Substitutions in a minibinder against a Megamonas acyltransferase

The target is an acyltransferase from Megamonas, and the sequence used may represent a single domain of it. The site is a largely helical region near the N-terminus, joined by loop residues from near the C-terminus, and it presents aliphatic, aromatic and polar side chains, including several lysines.

Target sequence: MYFIKIFIRDFIKELLTNKIINKIPCYFIRKLFYKNVLKINIKKSASIHTGCYIYPSLSRGGDIGENSIINRYCTLDYRGGLNIGKNVNISPEVAIYTAGHMINSPTFESYGKSVTIDDYVWIGSRAMVMPGCKIGKGAVILPGAVVTSDVEEFTVVGGIPAKKIGNRIKNLNYNLNWNPMFV

Starting design, a 68-residue minibinder: DEEVEKILSELFDDKEKRELALELIKGESEEAKNQFLFTMKVYKSFGFDLSDEFIENAYEVMQDYFNN

Predicted complex (target, then binder):
């Protein structure tokens, strides 16, 4: 029984999700798979575009809040937990990791640490978010940044490693609300 | 209509599932019905079990798209 469950998980991860489902143009079909098979709680009008690579966790889902947009070719790692708020805009080719290995482990021990991306966060193209980071409400991650620590709400960060370079206005109330069938 | 009921009879042996699906979509546009039925066919062709929860979730996904 345990060995069979490992096979099913690996099959879903390696074949269905990332080699077949993520290439299907109709979001209606992809969204249903992500909700029912991967147990990702995708809220109203939220979208995961084509080409995203998903590291699934069948025992651990996560939220994607209302109206949030995850653009094409992102990496979404649920192995350590991932929660995404509402009206979050994640630009193309962003990678979010929630698992890694301990630097000082003589046996290369792995770990999981959750990532939280709060409401109204904007993550620029090709940015990377490392395990365990909490990205505060309204923060902006500039393109190409590597986020290695928590990001304060309503700040702009950039660079490698990402550092604060500015502030954002606090009265954000937009609705991204872009949910086309073919993305 | 007759085509919708025919497709549902091919998807579900269980009368209760056919009635659930029909009741959910009966007030929807022809395009919405077609997308719902197409999605059911795709997943059945992959060998997925179309549970009541799955049917209801597919309707919710359809509604979110067509009611925006």
């Amino acid at each position: 029984m345990y060995f069979i469950k490992i096979f099913i998980r690996d099959f879903i991860k390696e074949l269905l999700t990332n080699k077949i489902i993520n290439k299907i143009p109709c979001y209606f079909i992809r969204k249903l798979f992500y909700k029912n098979v991967l147990k990702i709680n995708i809220k109203k009008s939220a979208s995961i575009h084509t080409g995203c690579y998903i590291y699934p966790s069948l025992s651990r889902g996560g939220d994607i809040g209302e109206n949030s947009i995850i653009n094409r070719y992102c990496t979404l790692d649920y192995r350590g937990g991932l929660n995404i708020g509402k009206n979050v805009n994640i630009s193309p080719e962003v990678a979010i990791y929630t698992a890694g290995h301990m630097i000082n482990s003589p046996t290369f021990e792995s770990y999981g640490k959750s990532v939280t991306i709060d409401d109204y966060v904007w993550i620029g193209s090709r940015a990377m978010v490392m395990p365990g980071c909490k990205i505060g409400k309204g923060a902006v991650i500039l393109p190409g940044a590597v986020v290695t620590s928590d990001v304060e709400e309503f700040t702009v960060v950039g660079g490698i490693p990402a550092k604060k370079i500015g502030n954002r206005i606090k009265n954000l109330n937009y609705n991204l609300n872009w949910n086309p069938m073919f993305v | 209509d007759e085509e919708v009921e025919k497709i549902l009879s091919e998807l579900f042996d269980d009368k209760e599932k056919r009635e659930l699906a029909l009741e959910l979509i009966k007030g929807e546009s022809e395009e919405a019905k077609n997308q719902f039925l197409f999605t059911m066919k795709v997943y059945k062709s992959f060998g997925f079990d179309l549970s009541d929860e799955f049917i209801e979730n597919a309707y919710e996904v359809m509604q979110d798209y067509f009611n925006n």

All structures and effects on binding described here come from computational prediction, not from laboratory measurement. Each round makes one or more substitutions in the current lead, the best binder design up to that point, which is initially the starting design.

In round 1, A58→I is predicted to bind worse than the current lead. The substitution puts a larger, branched side chain in binder helix 4. Neither design can be placed reliably on the target, so contacts cannot explain the difference. A58 stays.

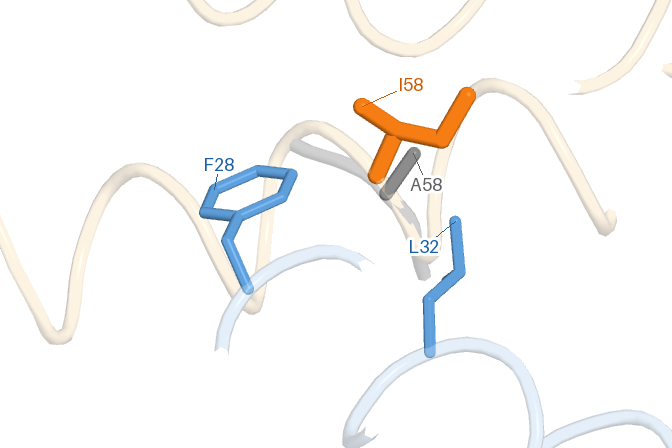
Binder A58→I near target F28 and L32, with the old side chain in gray, the new one in orange and target residues in blue. Throughout, dashed lines are the polar contacts of just the one model drawn; only those that persist from model to model count as bonds in the text.

With Q35→M, F54→A and N57→R in round 2, predicted binding comes out weaker than for the current lead. Binder helix 3 gains a methionine, while helix 4 loses an aromatic ring and gains a positive charge. The binding geometry is still uncertain, and no single substitution can be blamed. All three are dropped.

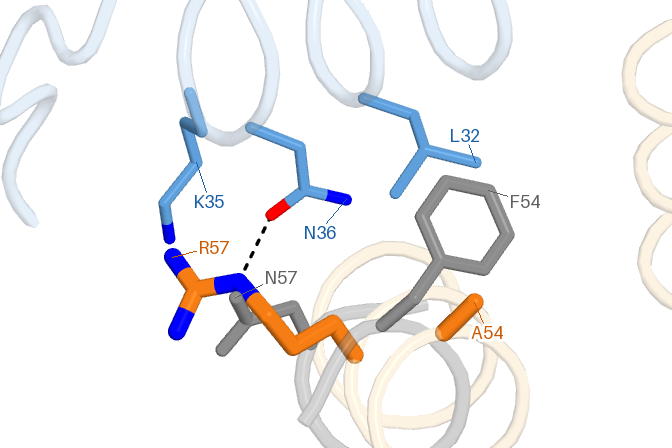
Binder N57→R and F54→A with target L32, K35 and N36.

With D64→A in round 3, the binder appears in the model to bind less tightly. The substitution removes a carboxylate from helix 4, but without a dependable model of either complex, the loss cannot be traced to a contact. D64 is kept.

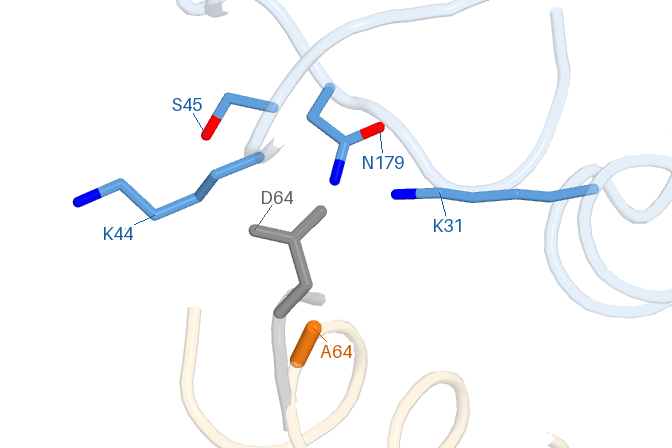
Binder D64→A with target K31, K44, S45 and N179.

For Q35→R in round 4, predicted binding gets worse. A neutral amide in binder helix 3 becomes a longer, positively charged group. The placement of the binder is again unresolved, leaving the cause open, and the starting design remains the current lead.

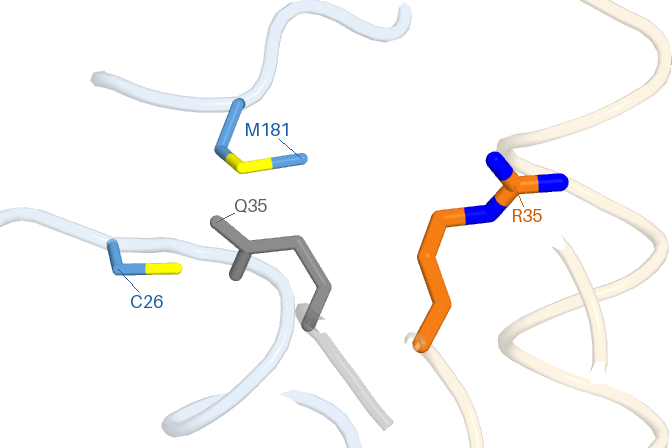
Binder Q35→R with target C26 and M181.

Carrying V61→I in round 5, the binder is expected to attach more firmly. It now adopts a well-defined position, in which I61 on helix 4 rests against target F28, K31, L32 and K35. Isoleucine is one carbon larger than valine and probably fills more of the space between the hydrophobic side chains and the aliphatic stems of the lysines. This variant becomes the current lead.

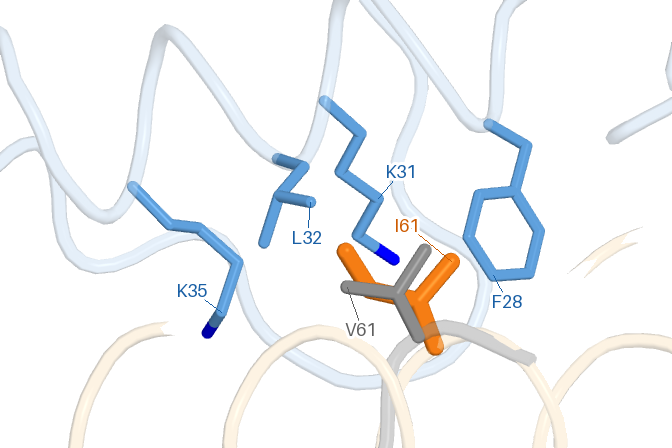
Binder V61→I with target F28, K31, L32 and K35.

In round 6, F48→E is predicted to bind worse than the current lead. F48, in a binder loop, lies against target L16, F33 and V37, whereas glutamate only grazes target N36 and V37. A charged group is probably a poor cover for this nonpolar patch. Elsewhere, binder F46 gains contact with target I21, and binder I61 loses target K35. F48 is retained.

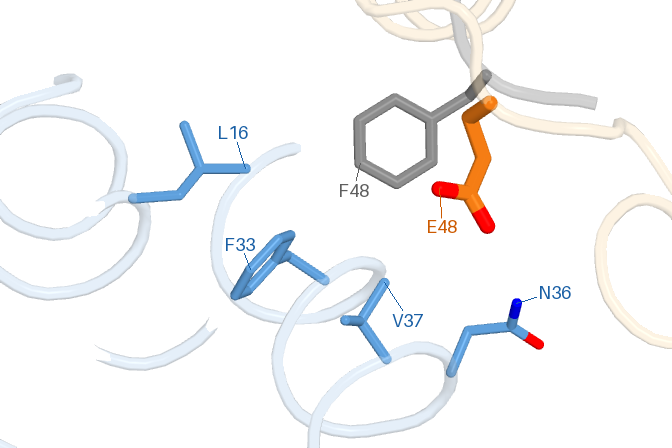
Binder F48→E with target L16, F33, N36 and V37.

With Q35→M, Y43→H and Y65→M in round 7, computed binding comes out stronger than for the current lead. In binder helix 3, M35 touches target F28 and M181, as glutamine does. Binder H43 preserves the tyrosine's hydrogen bonds to the backbone of target I29 and F33, along with its packing against I29, L32 and F33. In helix 4, M65 gives up the tyrosine's hydrogen bonds to target N179 and P180, keeps F28 and M181, and reaches Y27.

Binder T39 also gains contact with target L32, and binder F46 with target L16 and I20. Broader nonpolar packing may outweigh the lost hydrogen bonds, although the gain cannot be assigned to any one substitution. All three are carried forward.

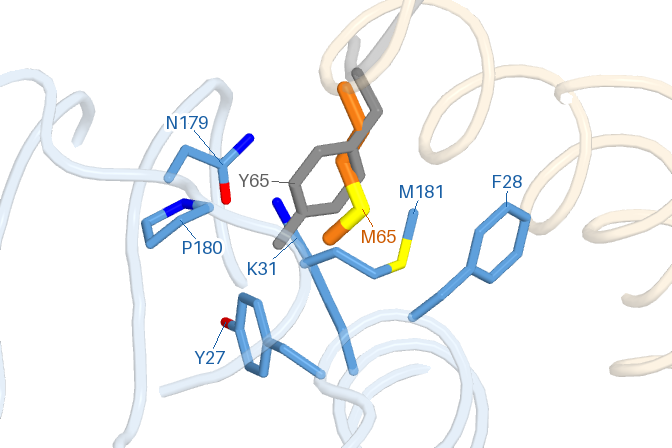
Binder Y65→M with target Y27, F28, K31, N179, P180 and M181.

With I61→V in round 8, the binder is predicted to bind far less tightly. Back in helix 4, valine still meets target F28, K31 and K35 but no longer reaches L32. Together with round 5, this suggests that the extra carbon of isoleucine completes an important piece of hydrophobic packing. I61 stays.

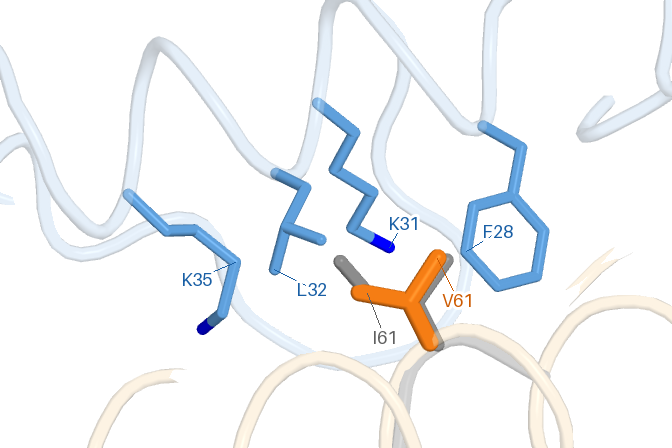
Binder I61→V with target F28, K31, L32 and K35.

For E53→D in round 9, modelled binding stays about where it is. E53 in binder helix 4 forms a salt bridge with target K39, while the shorter aspartate merely brushes target N36. The bridge seems to contribute little, and the current lead is unchanged.

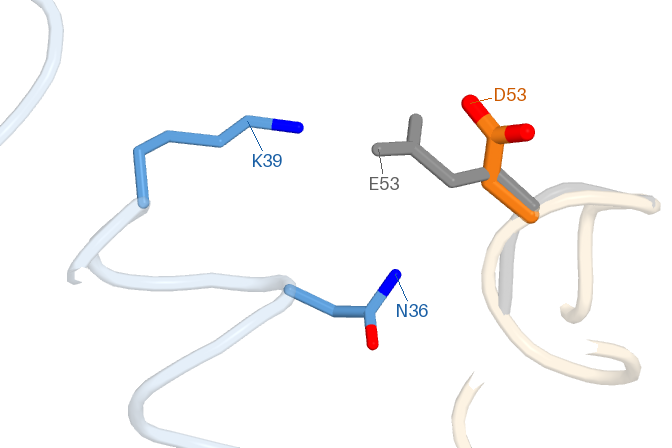
Binder E53→D with target N36 and K39.

Carrying E53→H in round 10, the binder is expected to attach with roughly equal firmness. Histidine also trades the bridge to target K39 for a marginal contact with target N36. Neither the bridge nor the negative charge appears necessary, perhaps because water competes well for these groups. The current lead keeps E53.

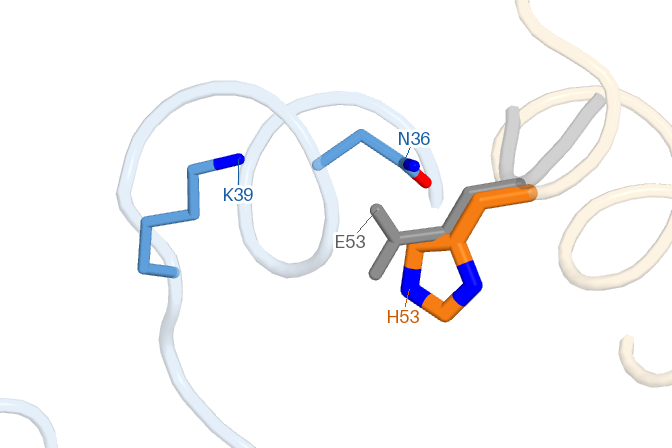
Binder E53→H with target N36 and K39.

In round 11, N57→Y is predicted to bind far worse than the current lead. N57 in binder helix 4 fits against target K35 and N36 and forms a hydrogen bond with N36. With tyrosine, the binder can no longer be positioned reliably, so its contacts are unknown. The ring may be too large for a space that suits a small amide. N57 is kept.

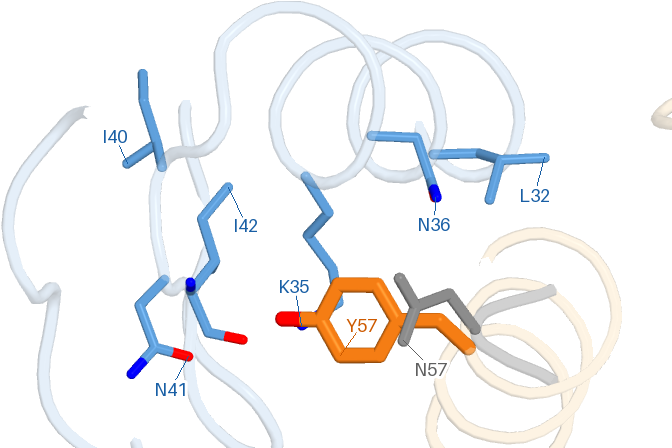
Binder N57→Y, laid onto the pose of the current lead, with target L32, K35, N36, I40, N41 and I42.

With T39→S in round 12, predicted binding comes out stronger than for the current lead. Threonine in binder helix 3 contacts target F28, I29 and L32, whereas serine contacts only F28. Binder M35 gains target C26, binder F46 loses target I21, and binder H43 loses its hydrogen bond to the target I29 backbone. These changes, mostly losses, do not explain the gain, though removing a methyl group may ease crowding. S39 is carried forward.

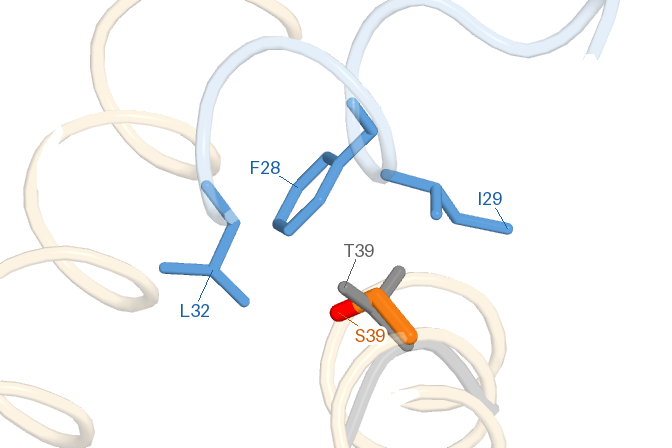
Binder T39→S with target F28, I29 and L32.

With M40→L in round 13, the binder appears in the model to bind more tightly. M40 in helix 3 has no consistent contact with the target, and leucine only skims target L32. The hydrogen bond from binder H43 to the target I29 backbone returns, while packing is lost between binder D64 and target S45 and between binder M65 and target N179. The benefit may be indirect, arising from how helix 3 is seated. L40 joins the current lead.

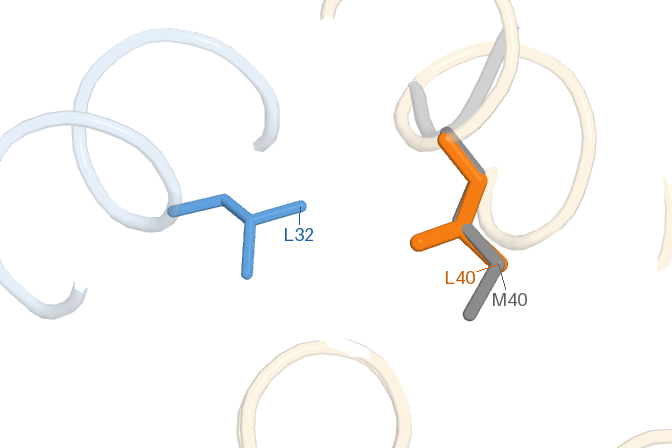
Binder M40→L with target L32.

For E60→Y in round 14, computed binding gets worse. E60 in binder helix 4 forms a salt bridge with target K35, whereas tyrosine finds no lasting partner on the target. Binder N68 also loses its hydrogen bond to target S45. This charge pair seems to matter more than the one at binder position 53, and E60 is retained.

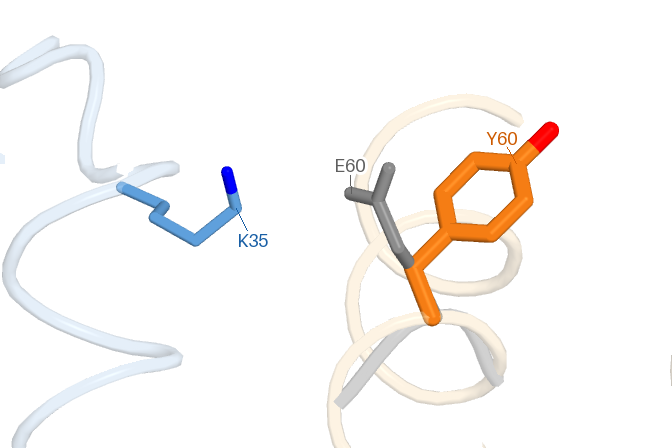
Binder E60→Y with target K35.

Carrying M65→V in round 15, the binder is expected to attach less firmly. M65 in helix 4 nestles against target Y27, F28 and M181, while valine makes only glancing contact with F28, N179 and M181. The short, branched side chain probably lacks the necessary reach, and renewed packing of binder D64 against target S45 does not compensate. M65 stays.

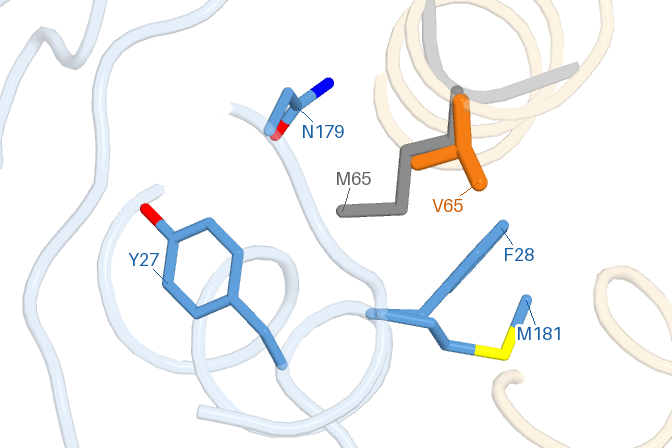
Binder M65→V with target Y27, F28, N179 and M181.

The best design overall is that of round 13, which carries Q35→M, T39→S, M40→L, Y43→H, V61→I and Y65→M. It is predicted to bind far better than the starting design, and its interface is modelled with confidence.

Final design: DEEVEKILSELFDDKEKRELALELIKGESEEAKNMFLFSLKVHKSFGFDLSDEFIENAYEIMQDMFNN

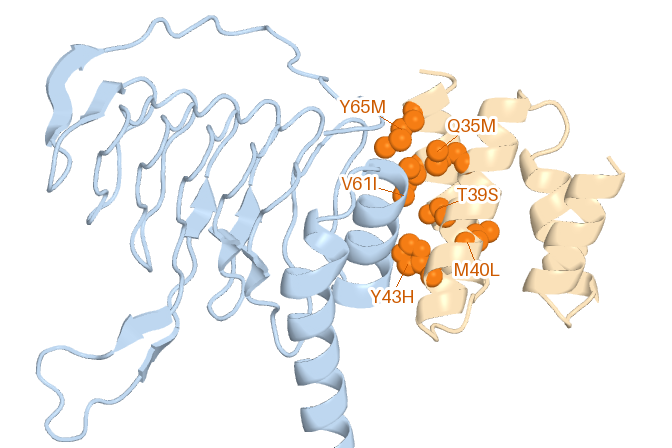
The whole final complex, with the target in pale blue, the binder in pale orange and side chains that differ from the start as orange spheres.

For this target, the predictions favor a binder whose helices 3 and 4 cover the hydrophobic surface around target F28, I29 and L32. The clearest preference is for isoleucine at binder position 61, long enough to reach target L32. Flexible methionines at binder positions 35 and 65 meet target F28 and M181, and an aromatic ring at position 48 covers target L16, F33 and V37. Binder F38, V42, F46, F54, A58, M62 and F66 complete the nonpolar face, while H43 forms hydrogen bonds to the target backbone. A small serine is favored at binder position 39 and leucine at 40, whereas the individual benefits of M35 and H43 remain unresolved.

Around this core, the predictions favor a compact amide at binder position 57 for target N36 and acidic residues at 60 and 64, which pair with target K35 and K31, respectively, in the final model. Binder position 53 tolerates the loss of its salt bridge. The predictions disfavor shortening binder position 61 or 65 to valine, placing a negative charge at 48, introducing a bulky ring at 57, and removing the carboxylate at 60 or 64.